User: The target is the bacterial chaperone NapD: MPIFSYLAIPEKNAVDEMCAELEATPHCEVITADKKEVVILVTDTPDNDTEEKLQQQLKNIKSLQSLSMTFGHADEELTREAQG
The starting antibody Fv, numbered sequentially along each chain, is: VH: EVQLQESGPSLVKPSQTLSLTCSVTGDSITKRFWSWIRKFPGNKLEYMGYISPKGKTLYHPSLKSRISITRDTSKNQYYLQLNSVTTEDTATYYCARDLLEYWGQGTSVTVSS VL: DIVLTQSPATLSVTPGDSVSLSCRASQSIIELLHWYQQKSHESPRLLIKYGSDLASGIPSRFSGSGSGTDFTLSINSVETEDFGMYFCQQFFSLPYTFGGGTKLEIK

Predicted complex (target, then binder):
């Protein structure tokens, strides 16, 4: 089960739109801070094929400026670092 | 105001399973990330893992063979199970929310024969 | 895992002194760091959010600074209720990690 976390940076003035799109995306959950635009995206997919498809889907979110992977955990081997 | 309260046995024998409950009031456990943290004698803190709004779990690598975090949404509670405990699991156990801004009061667990 | 190194391990002071506690991260965590106070038999109390933001209900004698790898908690004019343990915690990367703590004690 690949699990990754990211610091998600929205496009200008698009934090609410980005969070809504991320939360609507399968296998994605966000943690948002109170008063800061700190958005942490956690992805949890059933297999590597689904993770790869999710990565391509995330790149198509227009309100999302960038994702910086902060943690990568794939299946039982777990710590294969994502290419950053 | 959200409140978290840990409960469970204070003494567990080696090789048994430690089972703890976190009762949450003032917030829904289906809306947030909920974590377990423990503090060892000597003041070392260890993040153990979480359960997410969608029920997905993440565990600290050193614990993943022995740990289970589950929840009961109808009781607004979530749980820690730690299998095959040893005296090195003696600690105060805390539940916490999201980025760890709210903590329970903690419950002290001793693993001893 | 990101290692947080706190120094000093123990700091002995007289009430009224001003002090600084250090937390250094093994890699950049930007500003994604919390500071906690923990007194005996209590749960951690959030003092500083995001490296520098004072948490609700915390006296203004507490302040935080730093970003990247080097963070400082400052207490201006220590009061008797301030003695206890202080921890830093990073939330840049899962699993979250904590510093080893600084014990602030009366001289």

All structures and binding effects discussed here are computational predictions, not laboratory measurements.

What does K to I at heavy-chain position 56 do?

Advisor: Predicted affinity is lower. Heavy-chain K56 rests against target D44, and with isoleucine the antibody cannot be placed reliably on the target. A positive side chain probably suits this acidic neighbour better than a hydrocarbon branch does. The starting design remains the current lead.

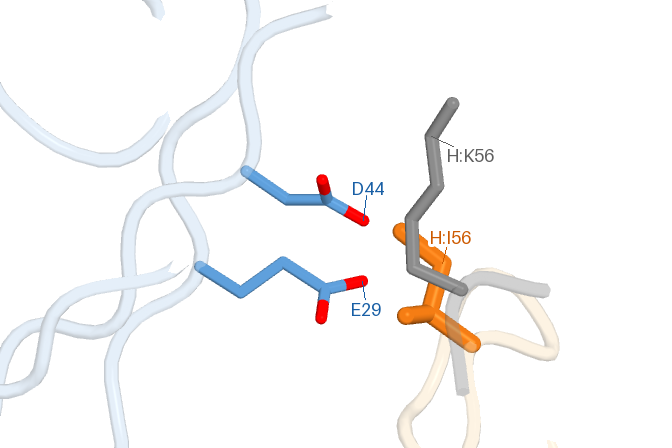
K to I at heavy-chain position 56, with the old side chain gray, the new one orange, and target E29 and D44 blue. The close-ups each come from a single predicted structure, whose polar contacts are dashed; a bond that most other predictions lack is treated as absent in the text.

User: What about K to S at position 31 and P to K at position 53, both in the heavy chain?

Advisor: Predicted affinity is much higher, and this variant becomes the current lead. Heavy-chain P53 only grazes target E29, whereas K53 forms a salt bridge with target E23, a hydrogen bond from its own backbone to E29, and another to the backbone of target V30. Lysine supplies both a charge and the backbone NH that proline lacks.

Heavy-chain position 31 has no lasting contact either way. The antibody also shifts: heavy-chain R32 pairs with target D34, heavy-chain L99 meets target T32, and light-chain K49 pairs with target E37. The new lysine offers a plausible explanation, but the changes are not tested separately.

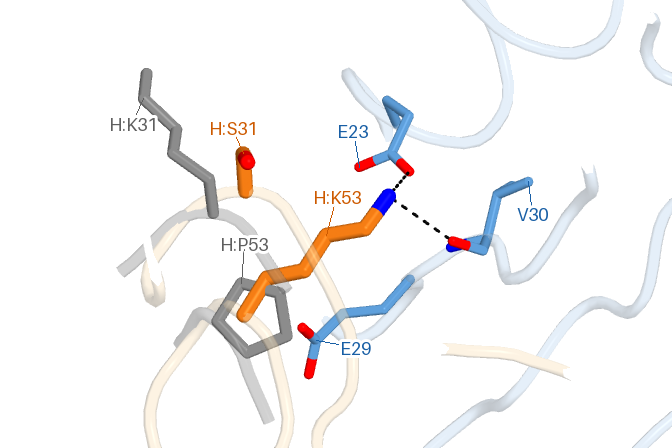
K to S at heavy-chain position 31 and P to K at 53, with target E23, E29 and V30.

User: How do D to G at heavy-chain position 98 and Y to N at 102 fare?

Advisor: They are expected to hurt badly, so neither is kept. Heavy-chain D98 lies against target I31 and heavy-chain Y102 brushes target D34, while their replacements hold no contact. The antibody moves, losing the heavy-chain R32 salt bridge and K53 hydrogen bonds. Smaller side chains and glycine's flexibility may leave the loop poorly supported.

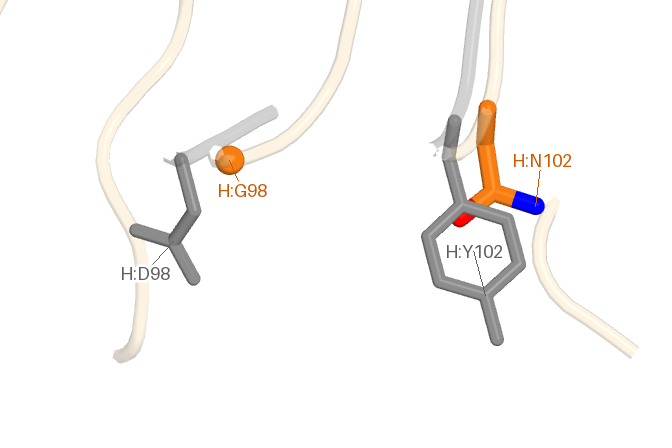
D to G at heavy-chain position 98 and Y to N at 102, with the old binder overlaid on the new pose.

User: And F to Y at both heavy-chain position 33 and light-chain position 92?

Advisor: This variant has lower predicted affinity and is set aside. Heavy-chain F33 covers target E29, I31 and V42. Tyrosine adds hydrogen bonds to target E29 and the V30 backbone but leaves V42. Meanwhile, heavy-chain K53 loses its bonds to those same partners, and heavy-chain K54 loses its bond to E29, suggesting that the hydroxyl competes with an existing network. Light-chain position 92 keeps its contacts with target T70.

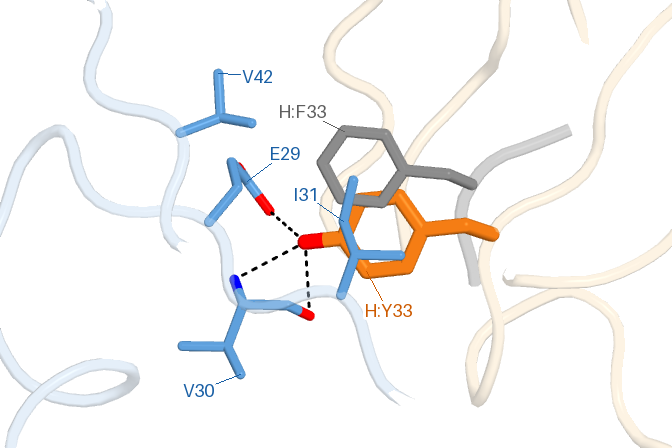
F to Y at heavy-chain position 33, with target E29, V30, I31 and V42.

User: What happens with Y to L at heavy-chain position 50 and D to L at 98?

Advisor: Predicted affinity is far lower, and the current lead stands. Heavy-chain Y50 skims target V42 and heavy-chain D98 sits against target I31. The variant has no dependable bound arrangement, so its contacts cannot show which leucine is at fault.

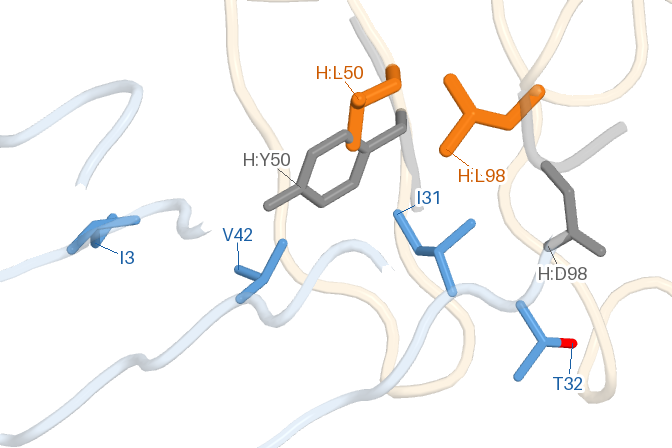
Y to L at heavy-chain position 50 and D to L at 98, with target I3, I31, T32 and V42.

User: What about E to S at light-chain position 31?

Advisor: That is expected to help, and it joins the current lead. Neither residue holds a target contact, although heavy-chain R32 gains a hydrogen bond to the backbone of target T32. Local contacts do not explain the gain; removing a negative charge may ease the approach to an acidic target.

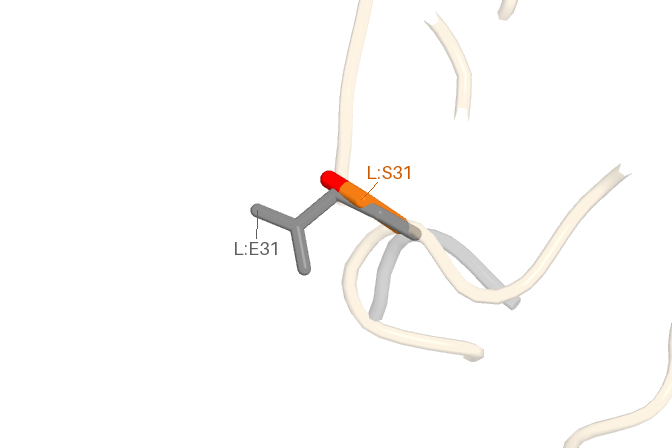
E to S at light-chain position 31, with no target residue near enough to show.

User: How about F to Y at light-chain position 92 with P to L at 95?

Advisor: Predicted affinity is higher, and both changes carry forward. Light-chain Y92, like phenylalanine, lies against target T70 and bonds to it through its own backbone. Light-chain L95 reaches target F71, where proline has no regular contact. Light-chain L94 also gains target S5 and V42, and light-chain Y50 gains target A33, while the new heavy-chain R32 hydrogen bond disappears. Broader nonpolar contact is a likely reason, though this variant alone cannot divide the credit.

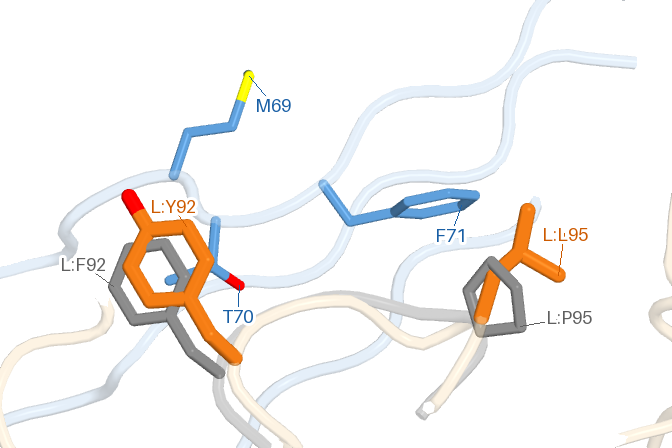
F to Y at light-chain position 92 and P to L at 95, with target M69, T70 and F71.

User: What does R to N at heavy-chain position 97 do?

Advisor: It leaves predicted affinity about the same and is not adopted. Asparagine gives up the arginine's salt bridge with target D34. As the antibody resettles, light-chain K49 switches from target E37 to D34, light-chain L32 gains target L7, and light-chain Y50 loses target V38. These exchanges may roughly cancel.

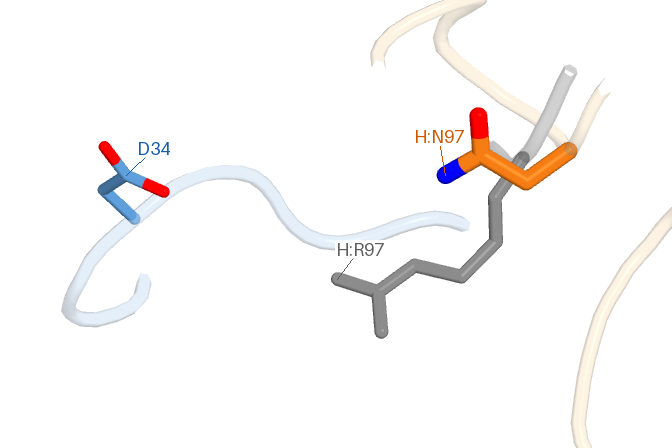
R to N at heavy-chain position 97, with target D34.

User: And K to R at heavy-chain position 56 with Y to F at light-chain position 92?

Advisor: Little difference in binding is expected, so the current lead stays. Heavy-chain R56 remains against target D44 and adds a salt bridge, while light-chain F92 preserves the contacts with target T70. The extra bridge brings no evident benefit, perhaps because pairing charges costs them favorable interactions with water.

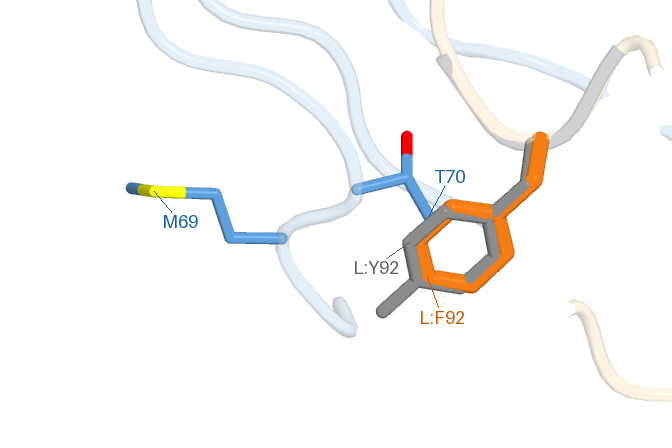
Y to F at light-chain position 92, with target M69 and T70.

User: What follows from F to I at heavy-chain position 33 and Y to L at 50?

Advisor: Much lower predicted affinity, and both are dropped. Heavy-chain I33 retains target I31 but misses E29 and V42, and heavy-chain L50 loses the tyrosine's faint contact with target I3 and V42. In the shifted complex, heavy-chain R97 and E101 leave target D34, light-chain K49 moves there from target E37, and heavy-chain L58 meets target I3. The aromatic rings probably fill space that smaller branched side chains cannot.

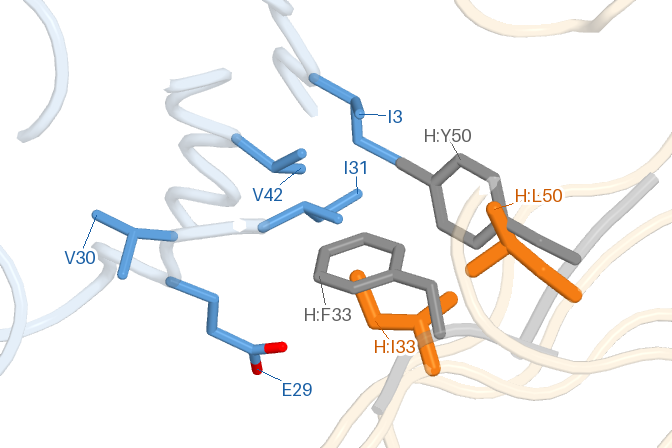
F to I at heavy-chain position 33 and Y to L at 50, with target I3, E29, V30, I31 and V42.

User: What about K to L at light-chain position 49?

Advisor: Predicted affinity is essentially unchanged, and lysine stays. Leucine at this framework position loses the salt bridge with target E37, and the bridge from heavy-chain R97 to target D34 goes too. Those pairings appear dispensable.

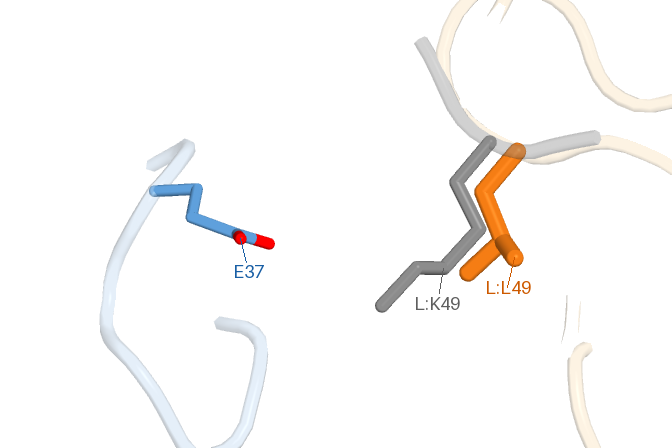
K to L at light-chain position 49, with target E37.

User: And Y to F at light-chain position 92 alone?

Advisor: It is expected neither to help nor to hurt, so tyrosine remains. Either ring lies against target T70, and the backbone hydrogen bond needs no hydroxyl. Elsewhere, light-chain K49 loses its bridge to target E37. This reversal points to light-chain L95 as the source of the earlier paired gain.

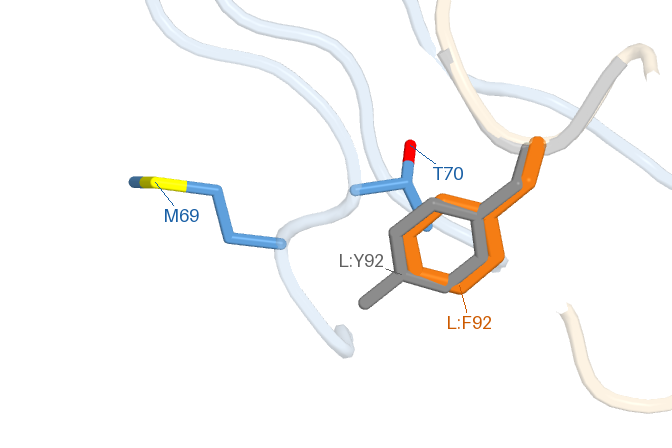
Y to F at light-chain position 92, beside target M69 and T70.

User: How does L to A at heavy-chain position 58 fare?

Advisor: Predicted affinity holds about level, and the current lead is retained. Leucine contacts target F71, while alanine contacts target L78 instead. The exchange suggests that bulk is optional here.

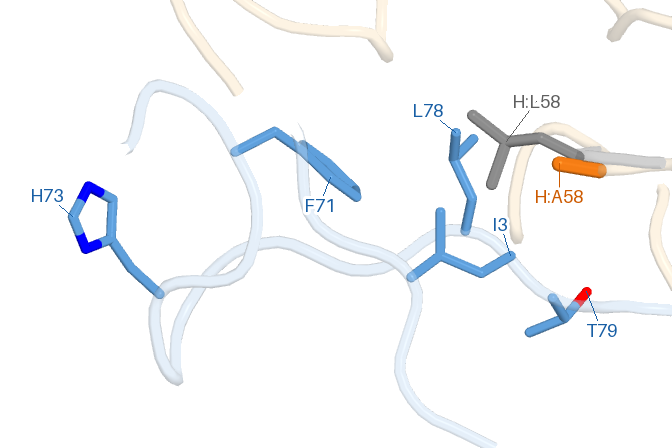
L to A at heavy-chain position 58, with target I3, F71, H73, L78 and T79.

User: What about F to L at light-chain position 91 with Y to F at 92?

Advisor: The pair is predicted to be neutral and is not kept. Light-chain L91 loses only a glancing contact with target V38, and light-chain F92 still holds target T70. Light-chain Y50 leaves target A33, while heavy-chain E101 no longer sits near the like charge of target D34, possibly offsetting that loss.

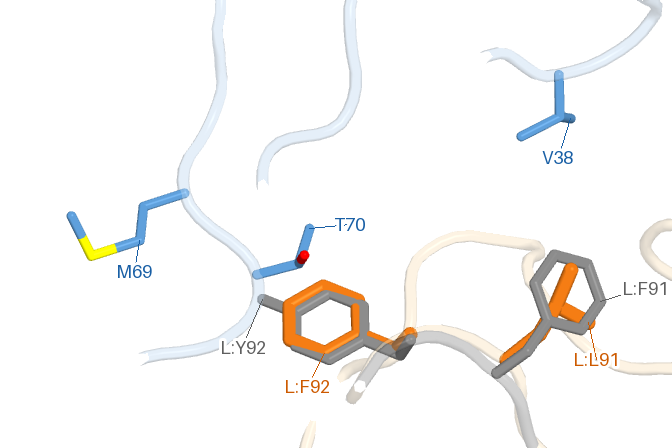
F to L at light-chain position 91 and Y to F at 92, with target V38, M69 and T70.

User: And R to F at heavy-chain position 97 with Y to G at light-chain position 50?

Advisor: Predicted affinity is much the same, leaving the current lead in place. The arginine's bridge to target D34 and the tyrosine's contacts with target A33, E37 and V38 all vanish, and neither replacement engages the target. Heavy-chain L99 picks up A33, but the contacts do not fully explain this tolerance.

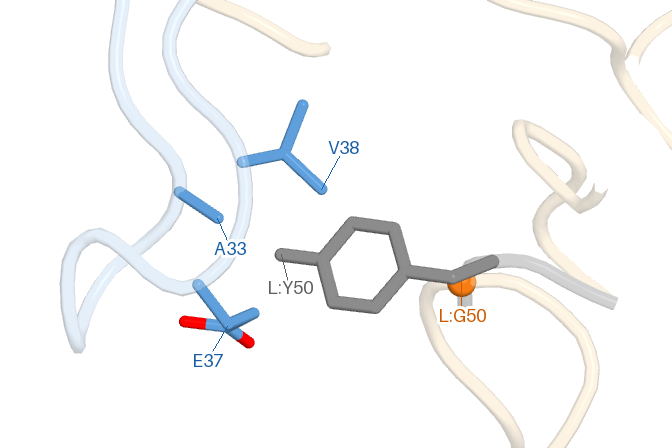
Y to G at light-chain position 50, with target A33, E37 and V38.

User: What do K to H at heavy-chain position 54 and E to A at 101 do?

Advisor: No real change in affinity is expected, and neither carries forward. Heavy-chain H54 stays against target E29 and keeps its backbone bond to it, but loses the lysine's bond to the backbone of target C28. Heavy-chain A101 removes a negative charge near target D34. The effects may balance, or both may be small.

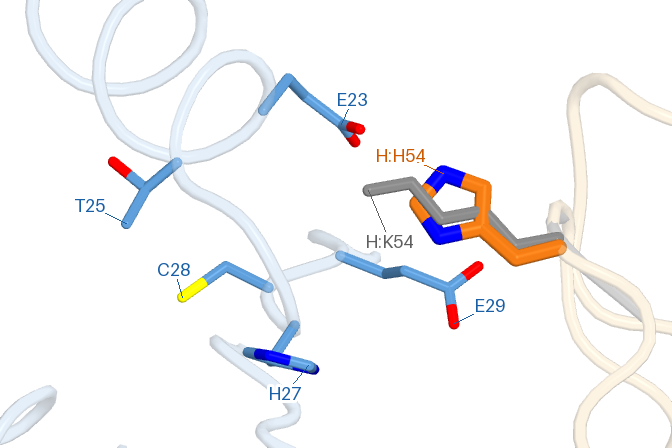
K to H at heavy-chain position 54, with target E23, T25, H27, C28 and E29.

User: How about S to E at heavy-chain position 52?

Advisor: It is expected to hurt, so serine stays. Heavy-chain S52 hydrogen-bonds to target E29, whereas glutamate puts a negative charge near target E29 and D44. Heavy-chain K53 and K54 lose their backbone bonds to E29, and K54 loses its bond to target C28. A new salt bridge from K54 to E29 and a bond from heavy-chain K56 to the D44 backbone apparently cannot make up for the repulsion and disruption.

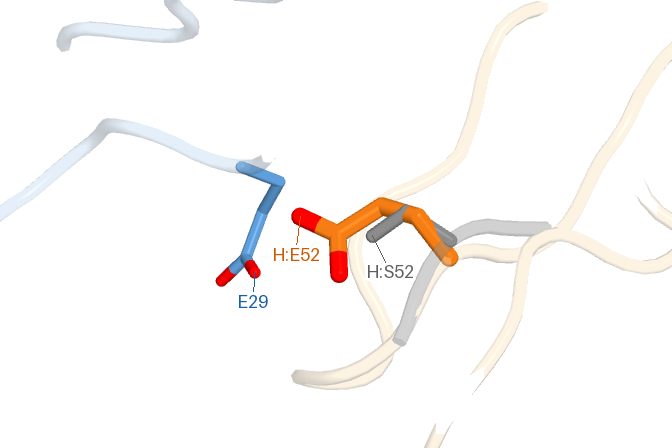
S to E at heavy-chain position 52, with target E29.

User: Which design is best overall, and what does this target want?

Advisor: The current lead, whose predicted affinity is far higher than the starting design's and whose interface is modelled with confidence. It carries heavy-chain S31 and K53 with light-chain S31, Y92 and L95: VH: EVQLQESGPSLVKPSQTLSLTCSVTGDSITSRFWSWIRKFPGNKLEYMGYISKKGKTLYHPSLKSRISITRDTSKNQYYLQLNSVTTEDTATYYCARDLLEYWGQGTSVTVSS VL: DIVLTQSPATLSVTPGDSVSLSCRASQSIISLLHWYQQKSHESPRLLIKYGSDLASGIPSRFSGSGSGTDFTLSINSVETEDFGMYFCQQFYSLLYTFGGGTKLEIK

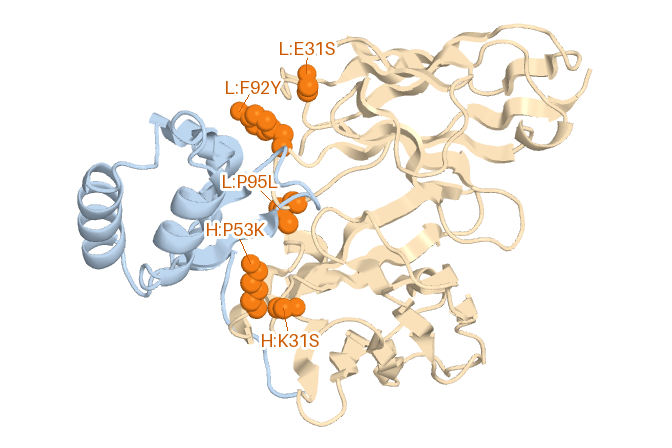
The final complex, with the target pale blue, the binder pale orange, and side chains that differ from the start as orange spheres.

The predictions favor a hydrogen-bond network around target E29, flanked by positive charge. In the heavy chain, that means a small hydroxyl-bearing residue at 52, lysine at 53 toward target E23 (introduced together with S31), and lysine or arginine at 56 toward target D44. They also favor heavy-chain F33 across target I31 and V42, and keeping heavy-chain Y50 and D98, though that evidence comes from paired changes.

In the light chain, they favor leucine at 95 against target F71, either phenylalanine or tyrosine at 92 against target T70, and serine over glutamate at 31. Salt bridges to target D34 and E37 look optional, as does bulk at heavy-chain 58 and light-chain 50. The things to avoid appear to be negative charge near target E29, a hydrocarbon replacing the charge beside target D44, a hydroxyl competing with the existing hydrogen bonds, and loss of the heavy-chain rings facing target V42.